The target, a CVNH domain-containing protein from leotiomyceta, posed a mixed chemical problem: an exposed strand edge needed backbone hydrogen bonds, while the acidic, basic and hydrophobic side chains around it each needed a suitable neighbour.

Target sequence: MKSTLIYGVSLLSLLPTTFADFHINNVYNSVVTSGSSQQHWTSYVACPSNYWNCKCMANNDRAGHLVDGDLGSSFFSIEAGFCGMEKMNFYQDGGEYKIYIDGGDGSEVGTCYQNNESKECAIFGGSAYTGGGMVCITYACNP

Starting minibinder, 92 residues: MFLEVTEDNMDEVVKRFVKFVKKVDNNKARFSVAAKKEDAEEFASELLKKAKKALKKAKLPRPYTVKAKAEDYDGDDDEEMYVYFELEYEDQ

The two are predicted to dock like this:
């Protein structure tokens, strides 16, 4: 049992997992700030799949942020440091994105797929809300 | 700050959850509030009971399942947990 599990686990960790590795969402924020004004903003936030929660989505804990584009663009990046990775570049390929390490050897390291799950984090006087986004499988956030 | 569920605001939390569900276009939806660690499991159970009644009155357009759970997001010495509703419409 031990040796079978060891090899099976290793093989599964090399395949595109049935687990999501991280999620990318367009997050609509609405909060009351100091001075009693309602504030609204939108952000594109990446969250590890085992930390795709309100601390990440609403408070940027362990979050990655899109730069050089957004969801729906032909290209965007996530800044270096997310999940301990180098900067990642995302190239649109149909309804998916193919993932490459910035400055890497040109090897594809993962793929993002549509993820149709809505989330809301209730905030006093507001919310952080997403109507869906992408789920990406790279093995970067769940080694 | 995240909205904290207490014994005094459960009906408001449920009302906000139902409002969220009615604007969801997807098959899967999750709604989260904060809770004190010592209360979170009990409040999840009570919130689920109230939410099932409220969702029944809302007459959602398709069959669904709903759950509520307490979850500690990072396992540290936080005094707070999260209670979340998870609603999923059945596939067609």
């Amino acid at each position: 049992m031990k040796s079978t599990l060891i090899y099976g686990v290793s093989l599964l960790s090399l395949l595109p997992t049935t687990f999501a590795d991280f999620h990318i969402n367009n997050v609509y924020n609405s909060v009351v700030t100091s001075g009693s004004s309602q504030q609204h903003w939108t952000s594109y936030v990446a969250c590890p799949s085992n930390y795709w929660n309100c601390k990440c989505m609403a408070n940027n804990d362990r979050a990655g942020h899109l730069v050089d584009g957004d969801l729906g663009s032909s290209f965007f990046s996530i800044e270096a440091g997310f999940c301990g990775m180098e900067k990642m570049n995302f190239y649109q390929d149909g309804g998916e994105y193919k993932i490459y390490i910035d400055g890497g050897d040109g090897s594809e390291v993962g793929t993002c797929y549509q993820n149709n799950e809505s989330k809301e984090c209730a905030i006093f006087g507001g919310s952080a809300y997403t109507g869906g986004g992408m789920v990406c499988i790279t093995y970067a956030c769940n080694p | 700050m995240f909205l904290e569920v207490t014994e005094d605001n459960m009906d408001e939390v449920v009302k906000r959850f139902v409002k969220f569900v009615k604007k969801v276009d997807n098959n899967k939806a999750r709604f989260s509030v904060a809770a004190k660690k010592e209360d979170a499991e009990e409040f999840a159970s009570e919130l689920l009971k109230k939410a099932k009644k409220a969702l029944k009155k809302a007459k959602l357009p398709r069959p669904y399942t709903v759950k509520a759970k307490a979850e500690d997001y990072d396992g540290d010495d936080d005094e707070e947990m999260y209670v979340y509703f998870e609603l999923e419409y059945e596939d067609q």

All structures and binding outcomes here were computed, not measured. Substitutions refer to the binder, and the residues named as its contacts belong to the target.

## Variant 1: F2L+R30V

Binder Phe2 lay against target Cys54, Ala58, Asn59 and Ile123, while binder Arg30 paired with the strand edge beside positively charged target Lys119. Put simply, F2L+R30V weakened predicted binding. Val30 preserved the backbone pairing, but Leu2 reached only Cys54 and Cys121. Losing the ring may have outweighed any relief from charge repulsion.

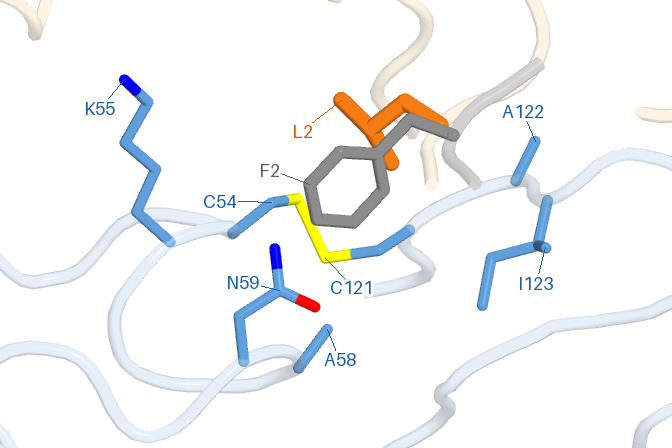
F2L near target Cys54, Ala58 and Ile123, with the old side chain gray, the new one orange and target residues blue. Only one of the repeated predictions is pictured each time, with dashes for its possible hydrogen bonds; the description keeps to bonds found in a majority of the models.

## Variant 2: F2S+F31W+S32A

Alongside Phe2, this variant changed binder Phe31, which touched Glu120 and Ala122, and Ser32, whose backbone bonded to both. The model suggested much looser binding. No reliable complex emerged, and no single substitution could be blamed.

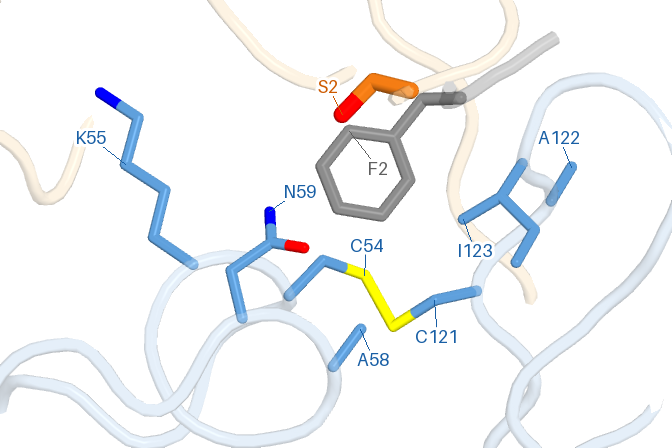
F2S near target Cys54, Ala58 and Ile123.

## Variant 3: M1W+L3F

Binder Met1 and Leu3 made backbone hydrogen bonds to Phe124 and Ala122, respectively, and Leu3 also touched Ile123. The predicted change in binding was a decrease. Both bonds survived, Trp1 added target Val31 and Ile123, and Phe3 added Phe124. The extra contact did not explain the loss.

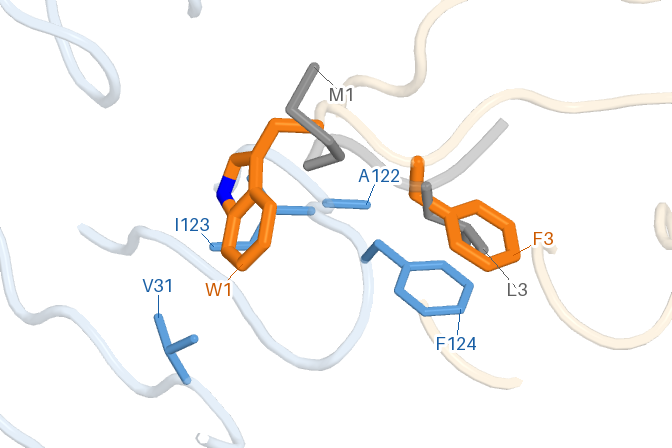
M1W+L3F near target Val31, Ile123 and Phe124.

## Variant 4: N26E

Asn26, in a binder loop, touched Asn116 and hydrogen-bonded to Ser118 and the Gly131 backbone. In short, N26E made the modelled binder stick far less tightly. Glu26 kept the Ser118 bond but lost the one to Gly131, and binder Asp78 lost its salt bridge to Lys55. The site probably needed the amide's hydrogen-bond donor, which a carboxylate lacks.

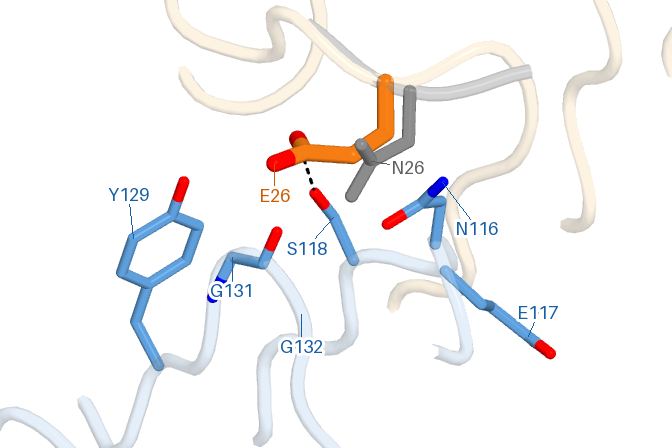
N26E near target Asn116, Ser118 and Gly131.

## Variant 5: L3V

Leu3, in the binder's N-terminal loop, rested on Ala122 and Ile123. L3V was expected to leave binding weaker. Val3 kept the same partners, so the contacts offered no clear cause, though a shorter, beta-branched side chain may have fitted less snugly.

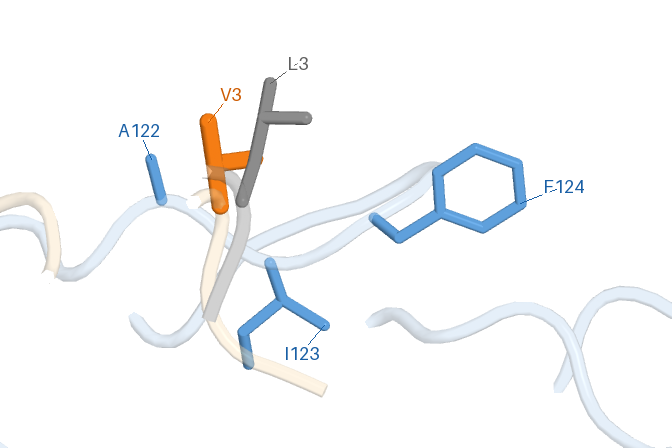
L3V near target Ala122, Ile123 and Phe124.

## Variant 6: F31K+Y73L

Binder Phe31 covered Glu120 and Ala122, and the binder loop residue Tyr73 met Asn53 and Lys55. The computed effect on binding was a large decrease. The binder could not be placed reliably, and either lost ring might have contributed.

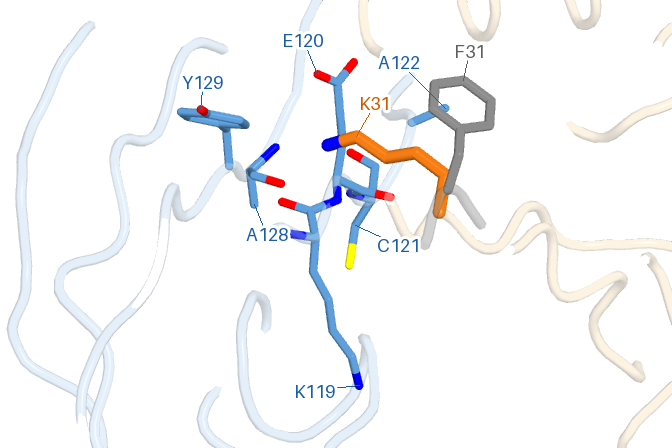
F31K, overlaid on the earlier pose, near target Glu120 and Ala122.

## Variant 7: F31R

Here binder Phe31, lying over Glu120 and Ala122, changed alone. Simply put, F31R made predicted binding far weaker. No dependable binding mode remained. Although arginine could in principle pair with target Glu120, this strand position apparently needed hydrophobic packing, perhaps also for the binder's own fold.

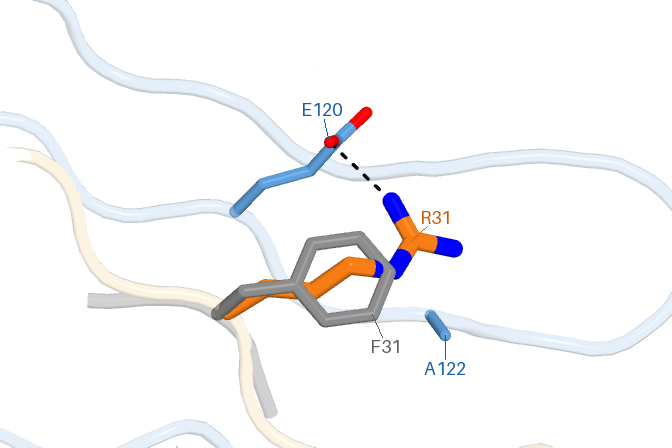
F31R near target Glu120 and Ala122.

## Variant 8: A29H+R30E+D74N

Binder Ala29 grazed Ser118, Arg30 sat beside Lys119, and Asp74 brushed Tyr51 and Arg62. The prediction pointed to tighter binding, and this variant became the current lead. His29 settled against Ser118, Glu30 formed a salt bridge with Lys119, and Asn74 stayed peripheral. Turning repulsion into attraction was a plausible cause, although R30E was never tested alone.

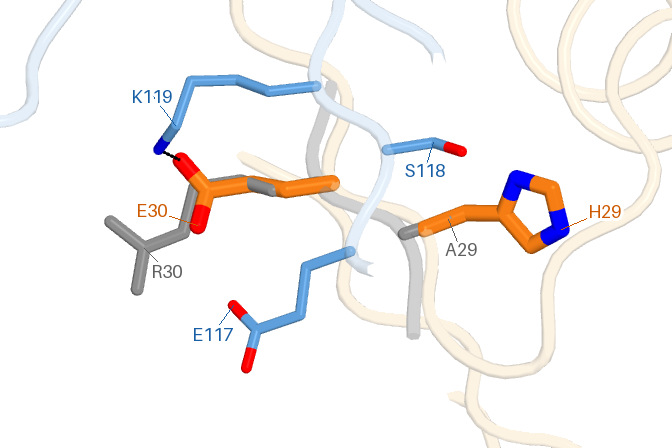
A29H+R30E near target Glu117, Ser118 and Lys119.

## Variant 9: Y82W

In the current lead, the strand residue Tyr82 touched target Lys55. The predicted change in binding was essentially none, and Y82W was not kept. Trp82 met Cys54 instead, apparently trading one contact for a comparable one.

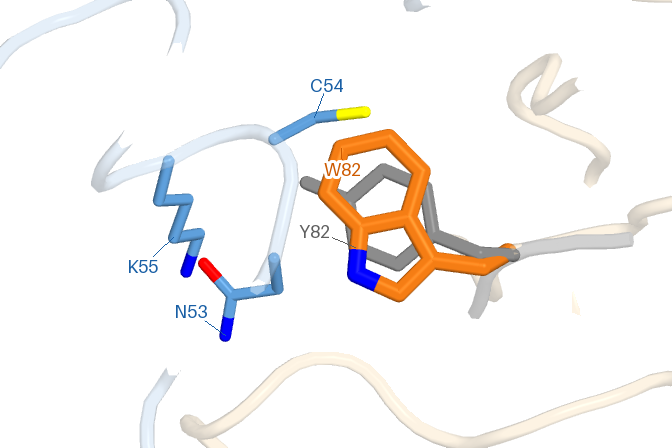
Y82W near target Asn53, Cys54 and Lys55.

## Variant 10: K28V+E30P

Binder Lys28 and Glu30 both paired with the target backbone and formed salt bridges to Glu117 and Lys119, respectively. In brief, K28V+E30P sharply weakened modelled binding. No trustworthy complex resulted. Proline lacks a backbone NH and probably disrupted strand pairing, though both charges also disappeared.

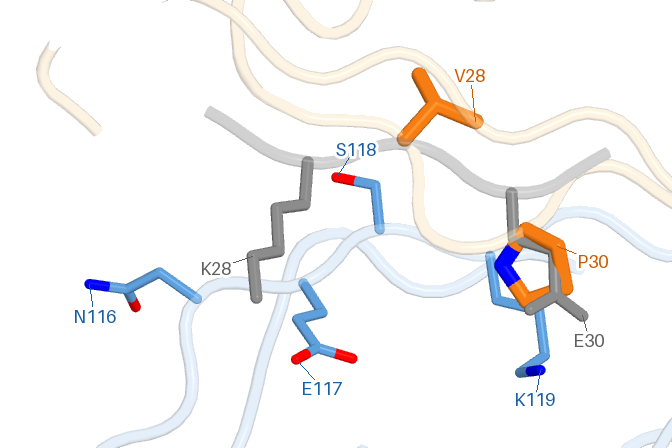
K28V+E30P, overlaid on the earlier pose, near target Glu117, Ser118 and Lys119.

## Variant 11: F20L+V24F

Phe20, on the binder's helix, spanned Ser118 to Glu120 and shared target Tyr129 with binder Val24. F20L+V24F was expected to tighten binding and joined the current lead. Leu20 retained Ser118 and Glu120, Phe24 spread across Tyr129, Thr130 and Gly131, and binder His29 gained a hydrogen bond to Ser118. Relocating the ring may have covered this patch better.

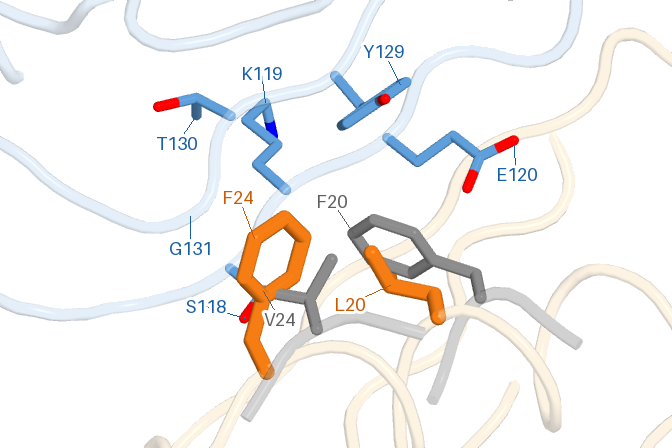
F20L+V24F near target Ser118, Tyr129 and Gly131.

## Variant 12: F2S+K23V

Binder Phe2 touched Cys54, Ala58 and Asn59, while Lys23 leaned on Tyr129. The computed result was a decrease in binding. Ser2 only skimmed Ala122 to Phe124, and Val23 found no stable partner, suggesting that both were too short to replace the lost packing.

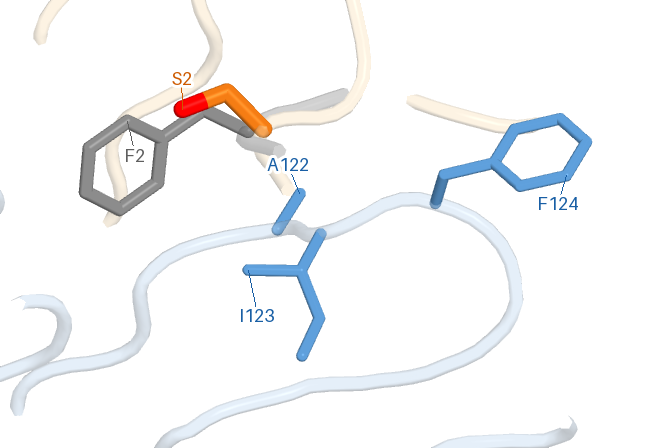
F2S, with the old binder overlaid on the new pose, near target Ala122, Ile123 and Phe124.

## Variant 13: F2M+L20N+N74Q

Binder Phe2 lay on the target helix, Leu20 covered Ser118 and Glu120, and Asn74 grazed Tyr51 and Arg62. Put simply, predicted binding became far weaker. The model found no convincing placement. Polar Asn20 or the missing ring could have undermined hydrophobic packing.

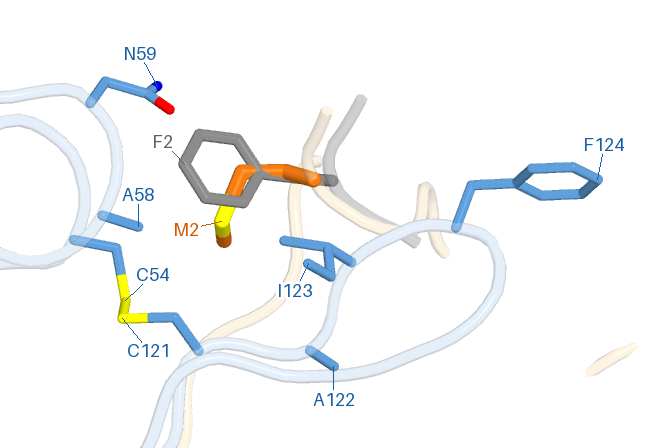
F2M near target Cys54, Ala58 and Asn59.

## Variant 14: L3W+R16S+K28S

Binder Leu3 touched Ala122 to Phe124, Arg16 bonded to Glu120 and the Gly126 backbone, and Lys28 lay against Glu117. The combination was expected to leave binding much looser. Its geometry was uncertain, but crowding by tryptophan and loss of the arginine's bonds were possible causes.

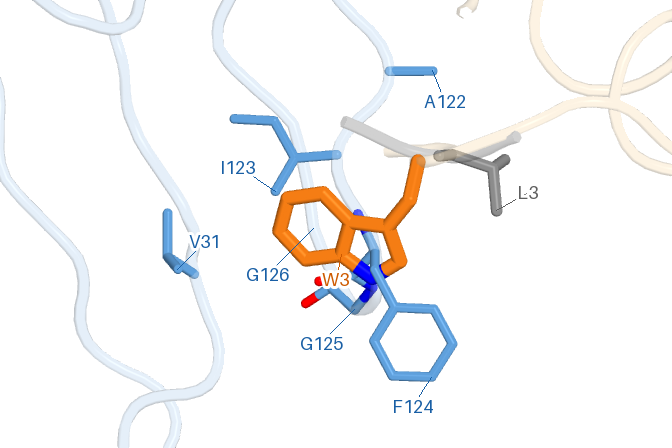
L3W, overlaid on the earlier pose, near target Ala122, Ile123 and Phe124.

## Variant 15: L3I+K23R+F31Y

Binder Leu3 and Phe31 both met Ala122, and Lys23 touched Tyr129. The predicted change in binding was a large decrease. Ile3 lost Phe124, Arg23 gained a hydrogen bond to Tyr129, and Tyr31 kept its partners. Binder Arg16 also lost its bond to Gly126. These modest shifts did not fully explain the drop.

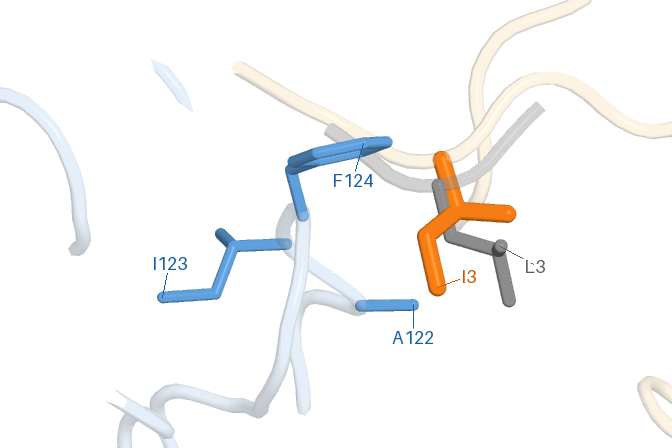
L3I near target Ala122, Ile123 and Phe124.

## Variant 16: R16E+N26I

Binder Arg16 engaged Glu120 and Gly126, while Asn26 bonded to Ser118 and Gly131. In short, R16E+N26I made the modelled binder stick far less tightly. No reliable arrangement emerged. Neither new side chain could donate hydrogen bonds, and target Glu120 may have repelled Glu16.

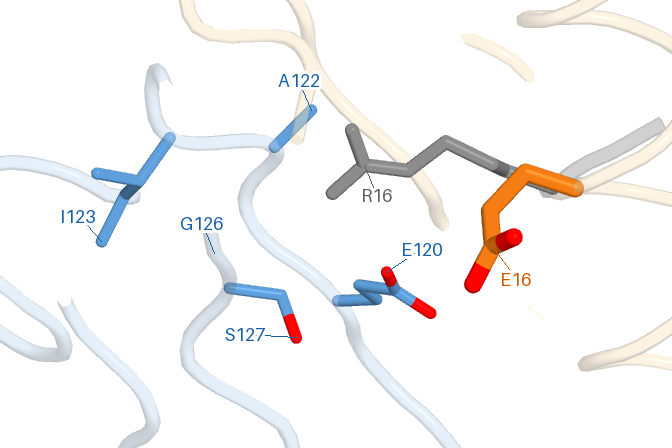
R16E, overlaid on the earlier pose, near target Glu120 and Gly126.

## Variant 17: F2I+N26F

Binder Phe2 rested on Cys54, Ala58 and Asn59, and Asn26 linked Ser118 with Gly131. The model suggested much weaker binding. It could not settle on a complex, perhaps because a bulky ring replaced a small polar anchor while position 2 lost its aromatic surface.

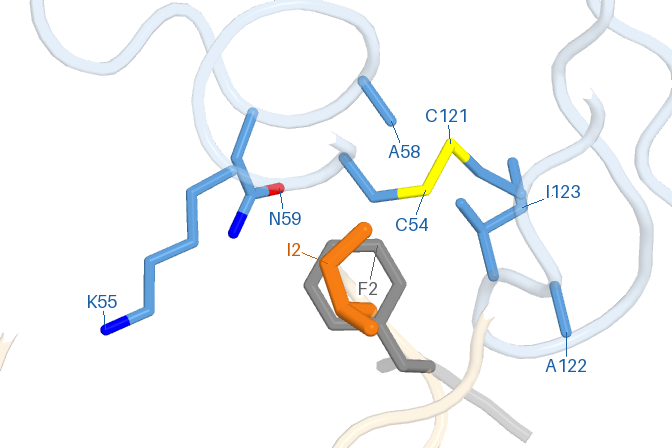
F2I near target Cys54, Ala58 and Asn59.

## Variant 18: S32E

Binder Ser32 engaged Glu120 and Ala122 only through its backbone. The predicted change in binding was an increase, and S32E was kept. Glu32 preserved that pairing, formed a salt bridge with Lys119, touched Asn53 and hydrogen-bonded to the Cys54 backbone. The longer, acidic side chain likely helped by engaging the target's strand and helix together.

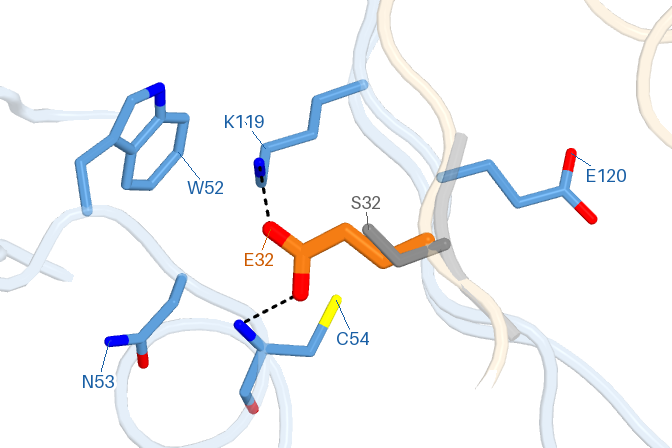
S32E near target Asn53, Cys54 and Lys119.

## The resulting design

The best design carried F20L+V24F+A29H+R30E+S32E+D74N and was predicted to bind far more tightly than the starting minibinder.

Final sequence: MFLEVTEDNMDEVVKRFVKLVKKFDNNKHEFEVAAKKEDAEEFASELLKKAKKALKKAKLPRPYTVKAKAEDYNGDDDEEMYVYFELEYEDQ

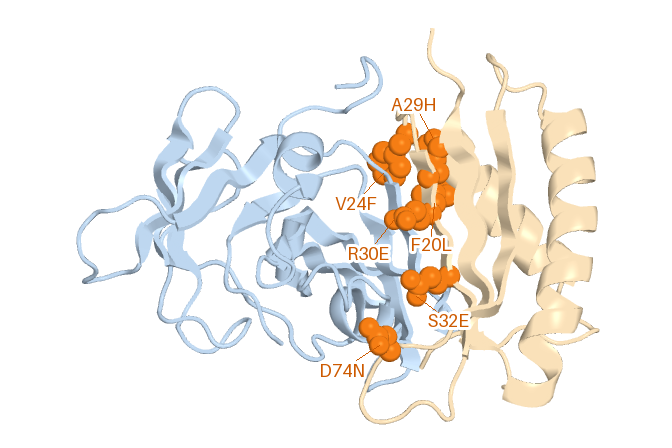
The final complex, with the target pale blue, the binder pale orange and substituted side chains as orange spheres.

The predictions favored a binder strand that paired with target Ser118, Glu120 and Ala122 through positions 28, 30 and 32, with acidic side chains near target Lys119. Glu32 had the clearest support, because it was tested alone. On the binder's hydrophobic side, they favored Phe2 against the target helix, Leu3 and Phe31 over target Ala122, and Leu20 combined with Phe24, whose ring covered target Tyr129. Binder Asn26 and Arg16 supplied hydrogen-bond donors to the target backbone, although Arg16 was only changed in combinations.

The predictions disfavored positive charge at binder position 31, replacing Asn26, and shortening Leu3 to valine. With less certainty, since other substitutions accompanied them, they also disfavored proline in the pairing strand, aromatic bulk at position 3, a polar residue at position 20 and loss of the ring at position 2.